Scientist: The target is a bacterial CENP-V/GFA domain-containing protein.

Target sequence: MEGKCLCGAITVQTPDKTSLDACHCGMCRRWGGGPALGISCGTDVELAGIEKLKVYQSSDWAERAFCGECGSHIYYKLLPTQEYFLPAGLFPDSINFEFTEQIFIDMKPSYYEFANQTVNLTEAEILAKFANLL

Starting minibinder: SNRTLEEKLEIVKQMAELSKKNSPQFKDQAEELIDLIEKIRKKDPKELKEELREKFIVFLRDVRRAQ

Folding the sequences together gives this model.
Amino acid sequence: MEGKCLCGAITVQTPDKTSLDACHCGMCRRWGGGPALGISCGTDVELAGIEKLKVYQSSDWAERAFCGECGSHIYYKLLPTQEYFLPAGLFPDSINFEFTEQIFIDMKPSYYEFANQTVNLTEAEILAKFANLL
Amino acid sequence: SNRTLEEKLEIVKQMAELSKKNSPQFKDQAEELIDLIEKIRKKDPKELKEELREKFIVFLRDVRRAQ
């Protein structure tokens, strides 16, 4: 599937994906101004227009990238695995993503709720799940 | 994921090494994880894998909360 930043200077090519997750952690909310609505795209992500890309190492294990022209967030990348997570909003609305999961639900502030029926995971649950998948 | 045990151990080791470099306050926890990985690579005992998983979960939480 193909996505682009707001100004179109950066484009992305990813495998076809159908599932969307929300992350309510403090870093995602501080970075983006709300919960991160993301697509797990794996490692097979191709970027074009990377001369406009700005990269910030946001933790010991991850980097976040954005367009230097328009500020659109492009990806979160987990460095040890090289796995990409991209904002759903980079992709056309014709891609009908299914909202399946909310993570770090115990860190969600009280001022919003999603009406969707999802699997909701706390910090402890997502860390245990990550450690088991390894 | 269809990762082998060795691939999983290497990911945990890389996370520990990155945190040892970037967050010196976690050096002792990171070295404990690396030591457990080396012991598992020599024998592969089930008890050490459970200990590694438990310590890794605590490490992930502590490092993430400090970021």
């Amino acid at each position: 599937m193909e996505g682009k930043c707001l100004c179109g200077a950066i484009t992305v090519q990813t495998p076809d994906k159908t599932s969307l997750d929300a992350c309510h952690c403090g870093m995602c909310r501080r970075w983006g101004g709300g919960p991160a609505l993301g697509i797990s795209c794996g490692t097979d992500v191709e970027l074009a227009g990377i001369e406009k890309l700005k990269v910030y190492q946001s933790s010991d294990w991850a980097e976040r990238a954005f367009c230097g022209e328009c500020g659109s967030h492009i990806y979160y990348k987990l460095l040890p695995t090289q796995e990409y997570f991209l904002p759903a909003g980079l992709f056309p609305d014709s891609i009908n993503f299914e909202f399946t999961e909310q993570i770090f639900i115990d860190m969600k502030p009280s001022y919003y709720e999603f009406a969707n029926q999802t699997v909701n995971l706390t910090e402890a649950e997502i860390l245990a799940k990550f450690a088991n998948l390894l | 994921s269809n990762r082998t045990l060795e691939e999983k151990l290497e990911i945990v080791k890389q996370m520990a090494e990155l945190s040892k470099k970037n967050s010196p306050q976690f050096k002792d926890q990171a070295e404990e994880l690396i030591d457990l990985i080396e012991k598992i690579r020599k024998k592969d005992p089930k008890e050490l894998k459970e200990e590694l998983r438990e310590k890794f979960i605590v490490f992930l939480r502590d490092v993430r909360r400090a970021q």

All structures and binding effects here are predicted by computation, not measured.

Which way does predicted affinity move with M15L's pairing, M15->L + R64->Q? Binder M15 lies against target W61, P80 and F130, while R64 touches target F104 and M107 and salt-bridges to E123.

Colleague: Downward. Leucine keeps methionine's contacts, but glutamine only grazes target F104. Losing the salt bridge and arginine's long reach is the likelier cause.

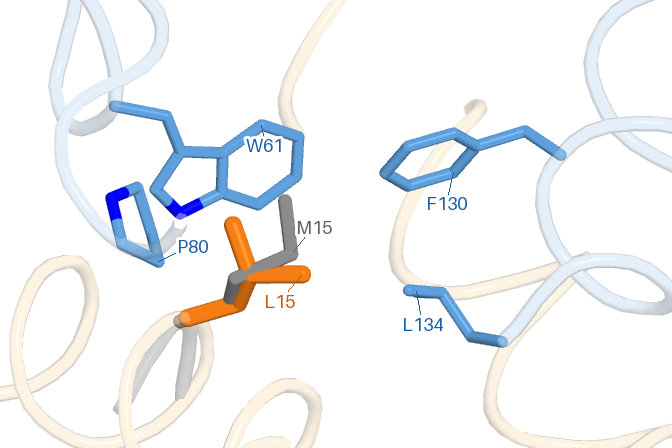
M15->L near target W61, P80 and F130, with the old side chain gray, the new one orange and target residues blue. Dashes in these pictures mark polar contacts in a single prediction; the text counts only contacts that most of the models share.

Scientist: Is L18->Y + S23->D predicted to improve on the starting design? L18 rests on target W61 and P80; S23 hydrogen-bonds to target D60.

Colleague: No, it is a step backward. Tyrosine hydrogen-bonds to target Q57 but leaves P80. Aspartate puts a negative charge beside target D60, probably causing repulsion.

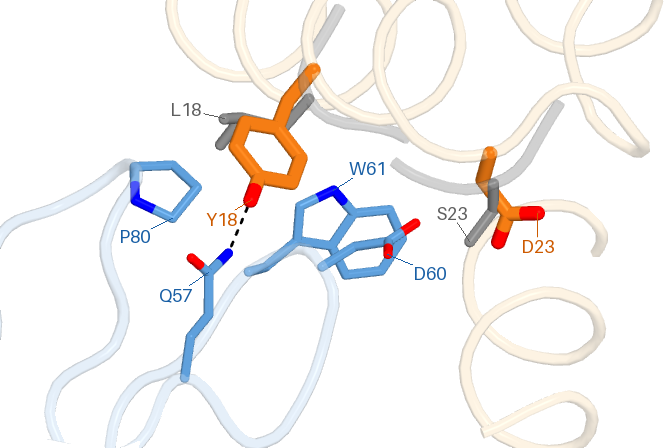
L18->Y + S23->D with target Q57, D60, W61 and P80.

Scientist: Is modelled binding lower or higher after K8->W + S23->Y? K8 touches target L134 and hydrogen-bonds to its backbone; S23 bonds to target D60.

Colleague: Lower. Tryptophan spreads over target T81, F130, L133 and L134, and tyrosine leans on D60, but both original hydrogen bonds vanish. The added bulk apparently doesn't compensate.

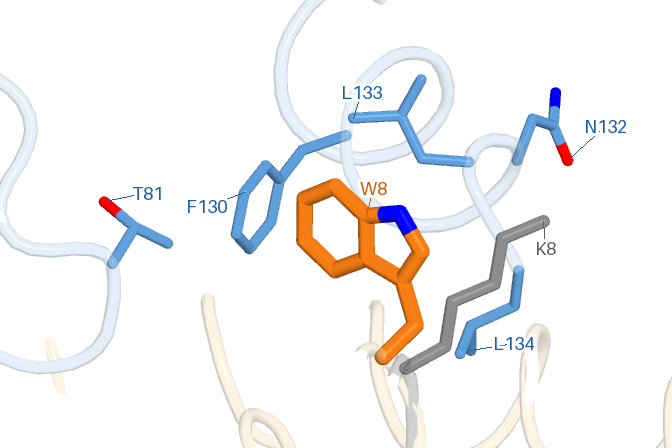
K8->W with target T81, F130, L133 and L134.

Scientist: Predict how R3->D + L18->I shifts affinity. R3 salt-bridges to target E83, and L18 contacts target W61 and P80.

Colleague: It likely drops. Aspartate finds no lasting partner, and isoleucine trades target P80 for D60. Either the lost charge pair or the altered packing could be responsible.

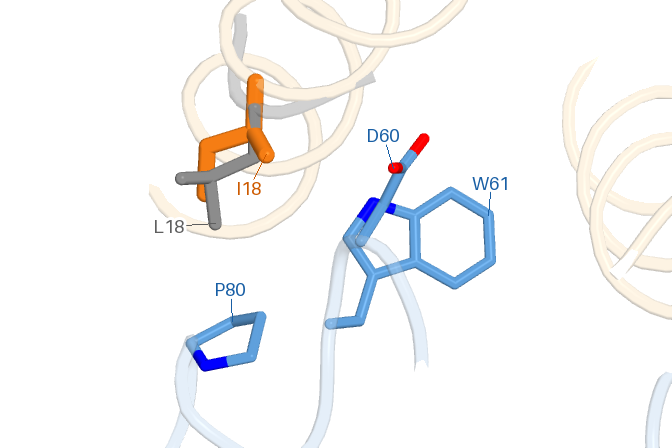
L18->I with target D60, W61 and P80.

Scientist: R65, late in the binder's third helix, also salt-bridges to target E123. Is R65->P predicted to bind more tightly?

Colleague: No, less tightly. Proline makes no stable target contact. Besides removing the salt bridge, it may distort the helix end.

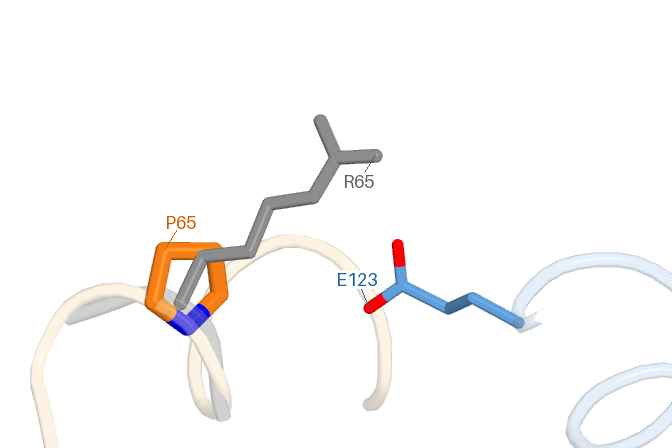
R65->P with target E123.

Scientist: Where does predicted affinity go with R61->H + V63->R? Binder R61 rests on target L127, and V63 on target W61.

Colleague: Sharply downward. No reliable bound arrangement emerges, so the new contacts are unknown. Arginine may fit poorly in valine's place, but either mutation could be responsible.

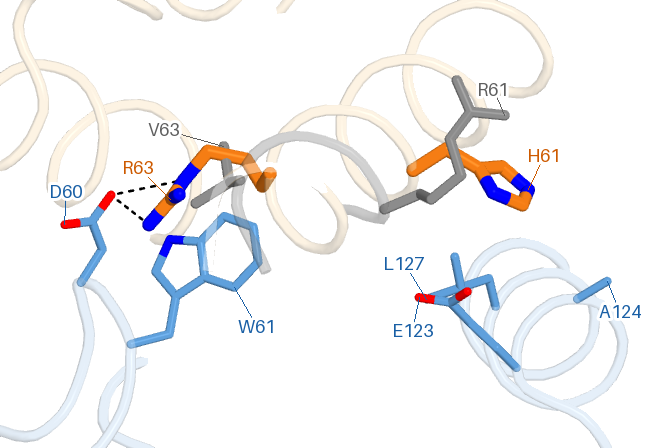
R61->H + V63->R with target D60, W61, E123 and L127.

Scientist: Is R3->Y + L60->M a predicted improvement? R3 pairs with target E83, and binder L60 sits against target W61, L127 and F130.

Colleague: Yes, and both mutations carry forward. Tyrosine only brushes target T81 and E83 here, while methionine keeps leucine's partners. Its flexibility may suit that hydrophobic patch, but the contacts don't explain the gain.

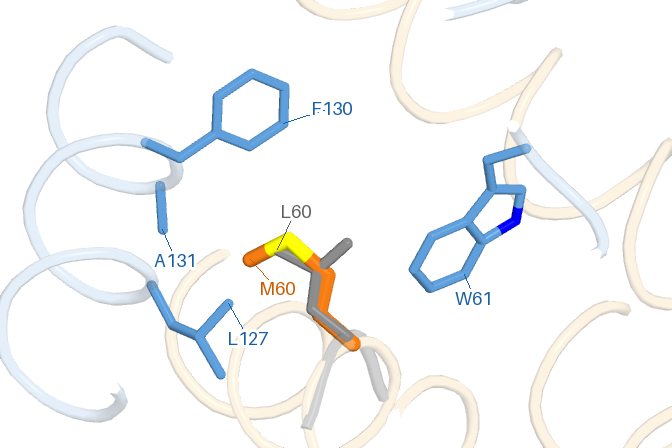
L60->M with target W61, L127 and F130.

Scientist: Against this new best design, is modelled binding lower or higher after L5->R + M15->F? L5 has no steady partner; M15 touches target W61, P80 and F130.

Colleague: Higher, so both stay. Phenylalanine keeps those contacts and the backbone hydrogen bond to target W61, and also reaches L78. The ring plausibly fills this hydrophobic site better. R5 remains off the interface, though it could contribute indirectly.

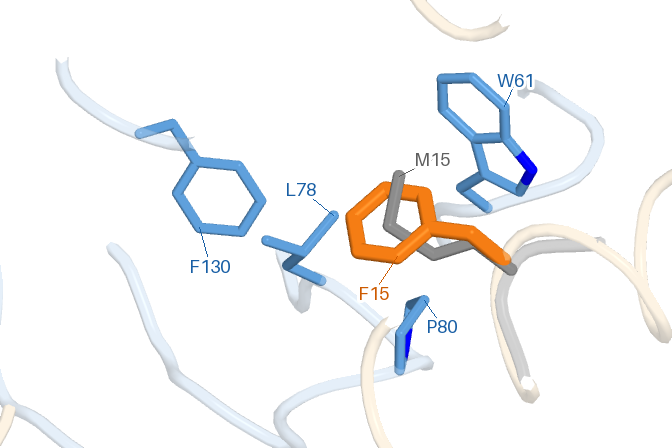
M15->F with target W61, L78, P80 and F130.

Scientist: Predict the shift with Q14->H + S23->N. Q14 lies against target P80, and S23 hydrogen-bonds to target D60.

Colleague: Affinity likely falls steeply. The complex is too uncertain to read contacts from. Both replacements are polar, so polarity alone seems insufficient for at least one site.

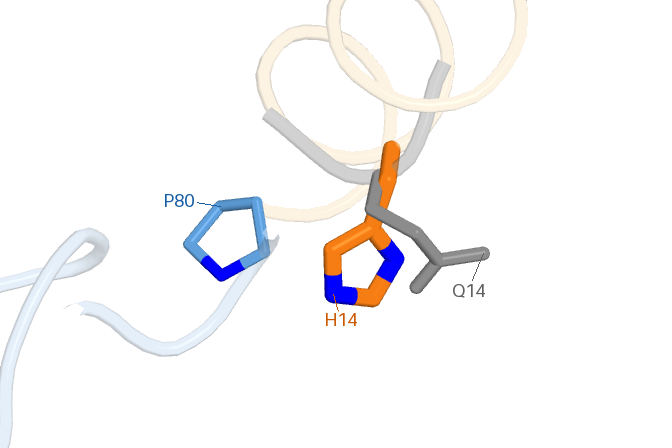
Q14->H with target P80.

Scientist: Is F15->L + S23->A predicted to bind more tightly than the best design so far? F15 contacts target W61, L78, P80 and F130; S23 bonds to target D60.

Colleague: No, far less tightly, with no dependable placement on the target. Removing both an aromatic ring and a hydrogen-bonding hydroxyl may weaken two anchors at once.

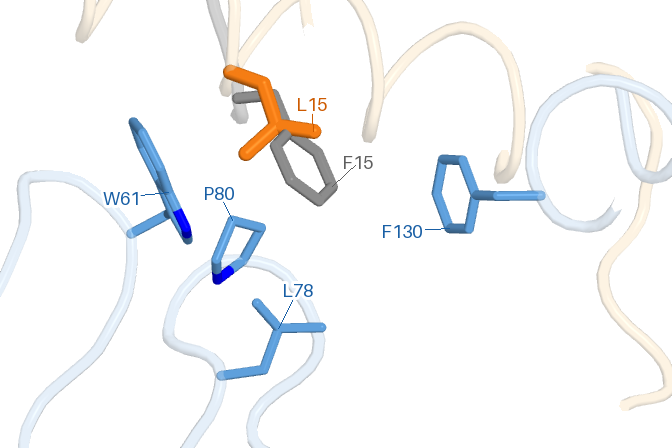
F15->L with target W61, L78, P80 and F130.

Scientist: Which way does predicted affinity move with Y3->H + R61->E? In the current model, Y3 hydrogen-bonds to target E83 and touches L134; R61 rests on target L127.

Colleague: Far downward. Histidine hardly reaches target E83. Glutamate still touches target L127, but reverses a charge near the acidic E123, which may add to the damage.

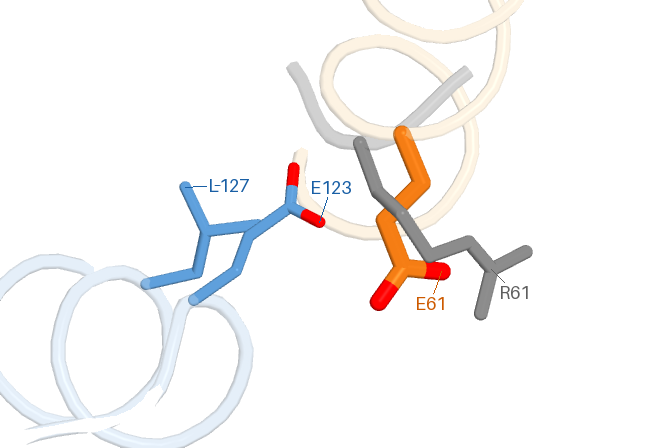
R61->E with target E123 and L127.

Scientist: Is Q14->A, at the contact with target P80, a predicted improvement?

Colleague: No, roughly equal, and it isn't kept. Alanine still touches target P80, suggesting that glutamine's amide adds little.

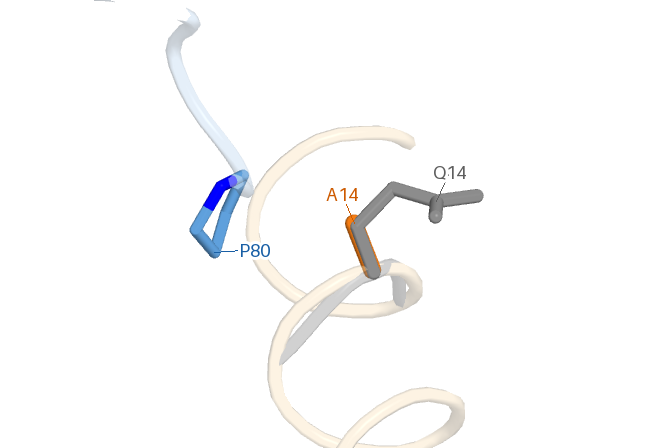
Q14->A with target P80.

Scientist: Is modelled binding lower or higher after R61->L + Q67->K? R61 touches target L127. The terminal Q67 touches target S59 and D60, hydrogen-bonding to D60's side chain and backbone.

Colleague: Much lower. Leucine contacts target E123 and L127, and lysine salt-bridges to D60, but glutamine's hydrogen bonds go. Binder F15 and M60 also lose target F130, so disturbed central packing may outweigh the new charge pair.

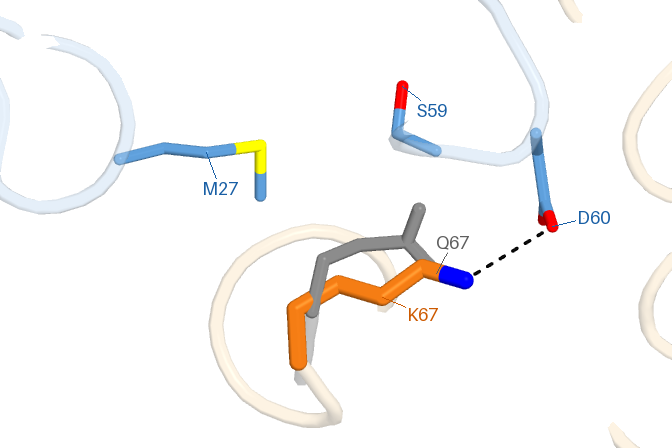
Q67->K with target M27, S59 and D60.

Scientist: Predict the effect of M60->S. Binder M60 spans target W61, L127 and F130.

Colleague: Affinity likely drops. Serine reaches only target W61. This patch seems to need a larger nonpolar side chain, such as methionine or leucine.

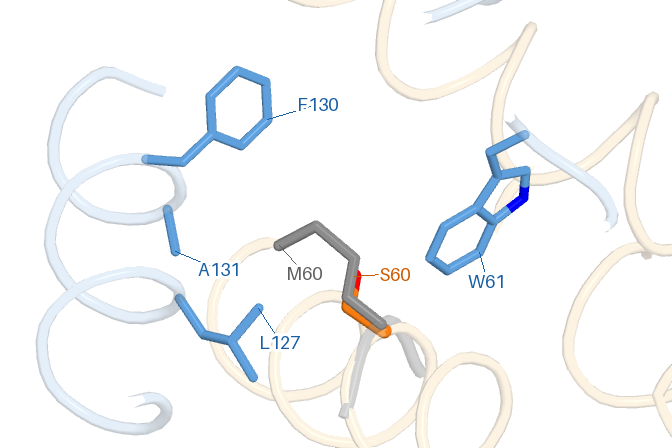
M60->S with target W61, L127 and F130.

Scientist: F56, in the third helix, lies against target F130 and L134. Is F56->D predicted to bind more tightly?

Colleague: No, far less tightly, and no trustworthy complex emerges. Replacing the ring with a charge beside hydrophobic residues is probably very costly.

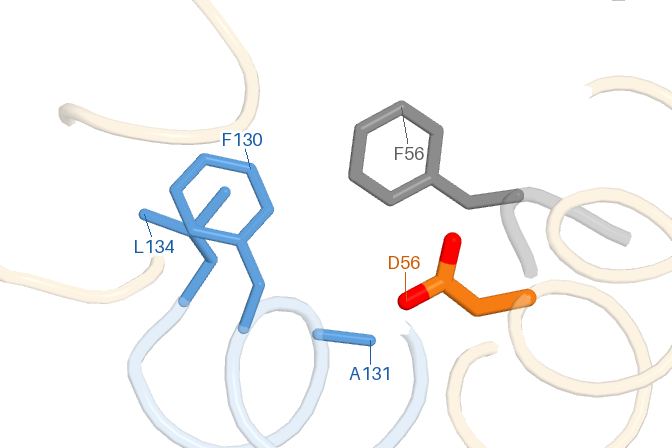
F56->D laid onto the earlier design's pose, with target F130, A131 and L134.

Scientist: Where does predicted affinity go with P45->S? That loop proline has no steady contact with the target.

Colleague: Upward, and the mutation is kept. Serine makes no contact either, but binder N22 gains a hydrogen bond to the backbone of target D60, and V63 touches D60. The loop might let the helices settle differently, though the link is unclear.

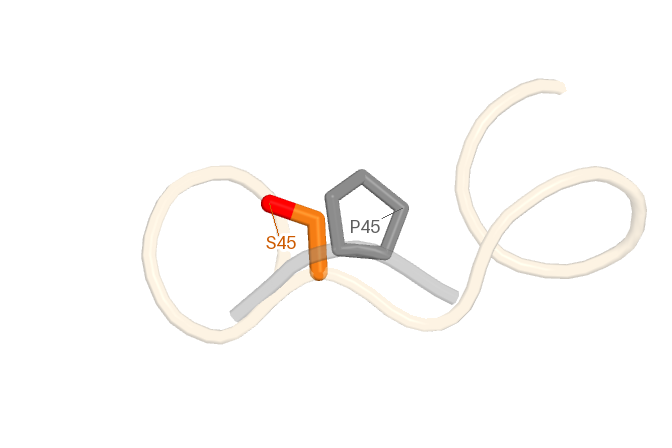
P45->S, with no target residue close enough to draw.

Scientist: Is F56->M + Q67->F predicted to improve on that design? F56 contacts target F130 and L134; Q67 touches target S59 and hydrogen-bonds to D60.

Colleague: No, it is a large step backward. Methionine keeps both partners and adds target A131. Phenylalanine touches target D60 but cannot replace the hydrogen bonds, and binder N22 loses its backbone bond too. Those polar losses may matter, as may the missing ring at 56.

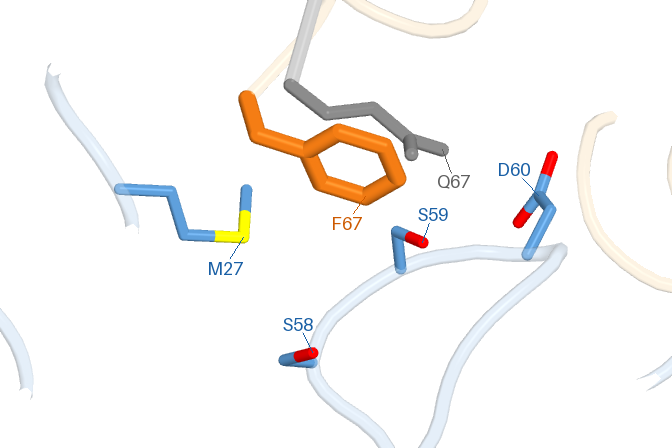
Q67->F with target S58, S59 and D60.

Scientist: Is modelled binding lower or higher after S19->A? S19, in the first helix, hydrogen-bonds to target D60 and W61.

Colleague: Essentially the same, so serine stays. Alanine simply rests on target W61. Its preference for helices may offset the lost bonds, or they may contribute little.

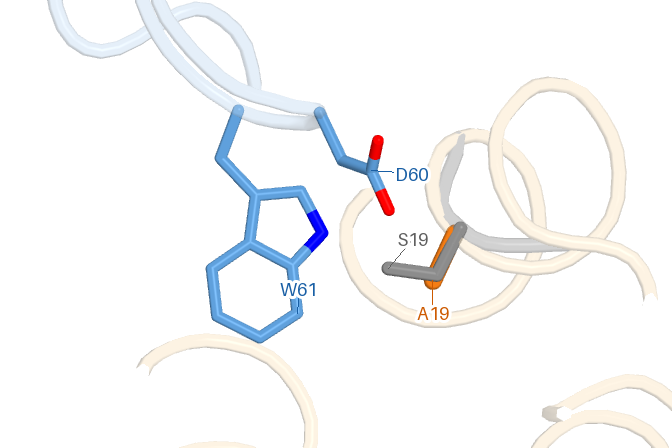
S19->A with target D60 and W61.

Scientist: Predict the shift with K8->E + F56->S. K8 touches target L134, and F56 touches target F130 and L134.

Colleague: Affinity likely drops. Glutamate moves to target L133, serine only skims L134, and binder Y3 and I11 lose L134 too. Thinner packing around that residue is a plausible cause.

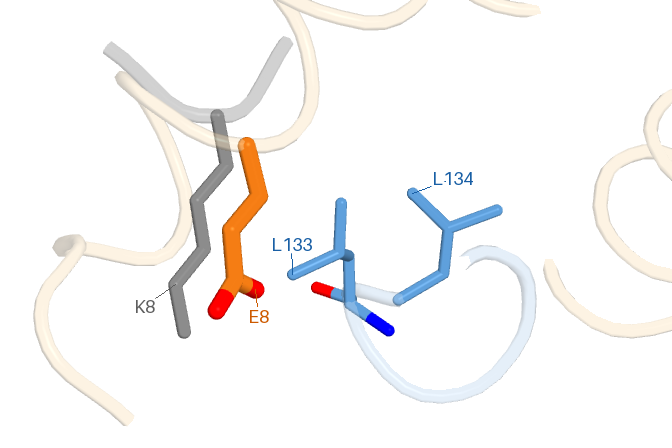
K8->E with target L133 and L134.

Scientist: Which design comes out best overall?

Colleague: The one carrying R3->Y + L5->R + M15->F + P45->S + L60->M. It is predicted to bind far better than the start, with a confidently modelled interface.

Final sequence: SNYTREEKLEIVKQFAELSKKNSPQFKDQAEELIDLIEKIRKKDSKELKEELREKFIVFMRDVRRAQ

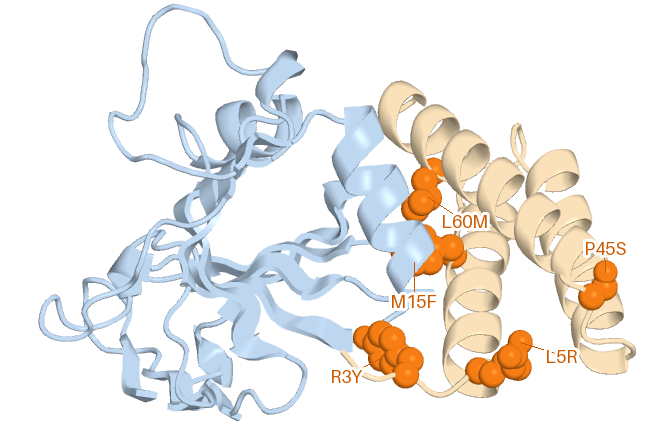
The final complex, with the target pale blue, the binder pale orange and side chains that differ from the start as orange spheres.

Scientist: What does this target want from a binder?

Colleague: The predictions favor substantial nonpolar side chains over target W61, L78, P80, L127, F130 and L134. That means phenylalanine at binder positions 15 and 56 and methionine at 60, supported by L18 and V63. The evidence is clearest at 56 and 60, where single mutations to small polar residues lower predicted affinity.

Around that core, they favor neutral hydrogen-bond donors toward target D60, namely binder N22, S23 and Q67, and arginines at 64 and 65 for target E123. Binder R61 also looks worth keeping, although it, S23, R64 and Q67 change only in paired mutants. Positions 14 and 19 tolerate alanine.

They argue against a charge at 56, acidic residues facing target D60 or E123, and proline at 65. Extra contacts alone don't ensure better predicted binding, and a residue away from the interface, such as binder position 45, can still matter.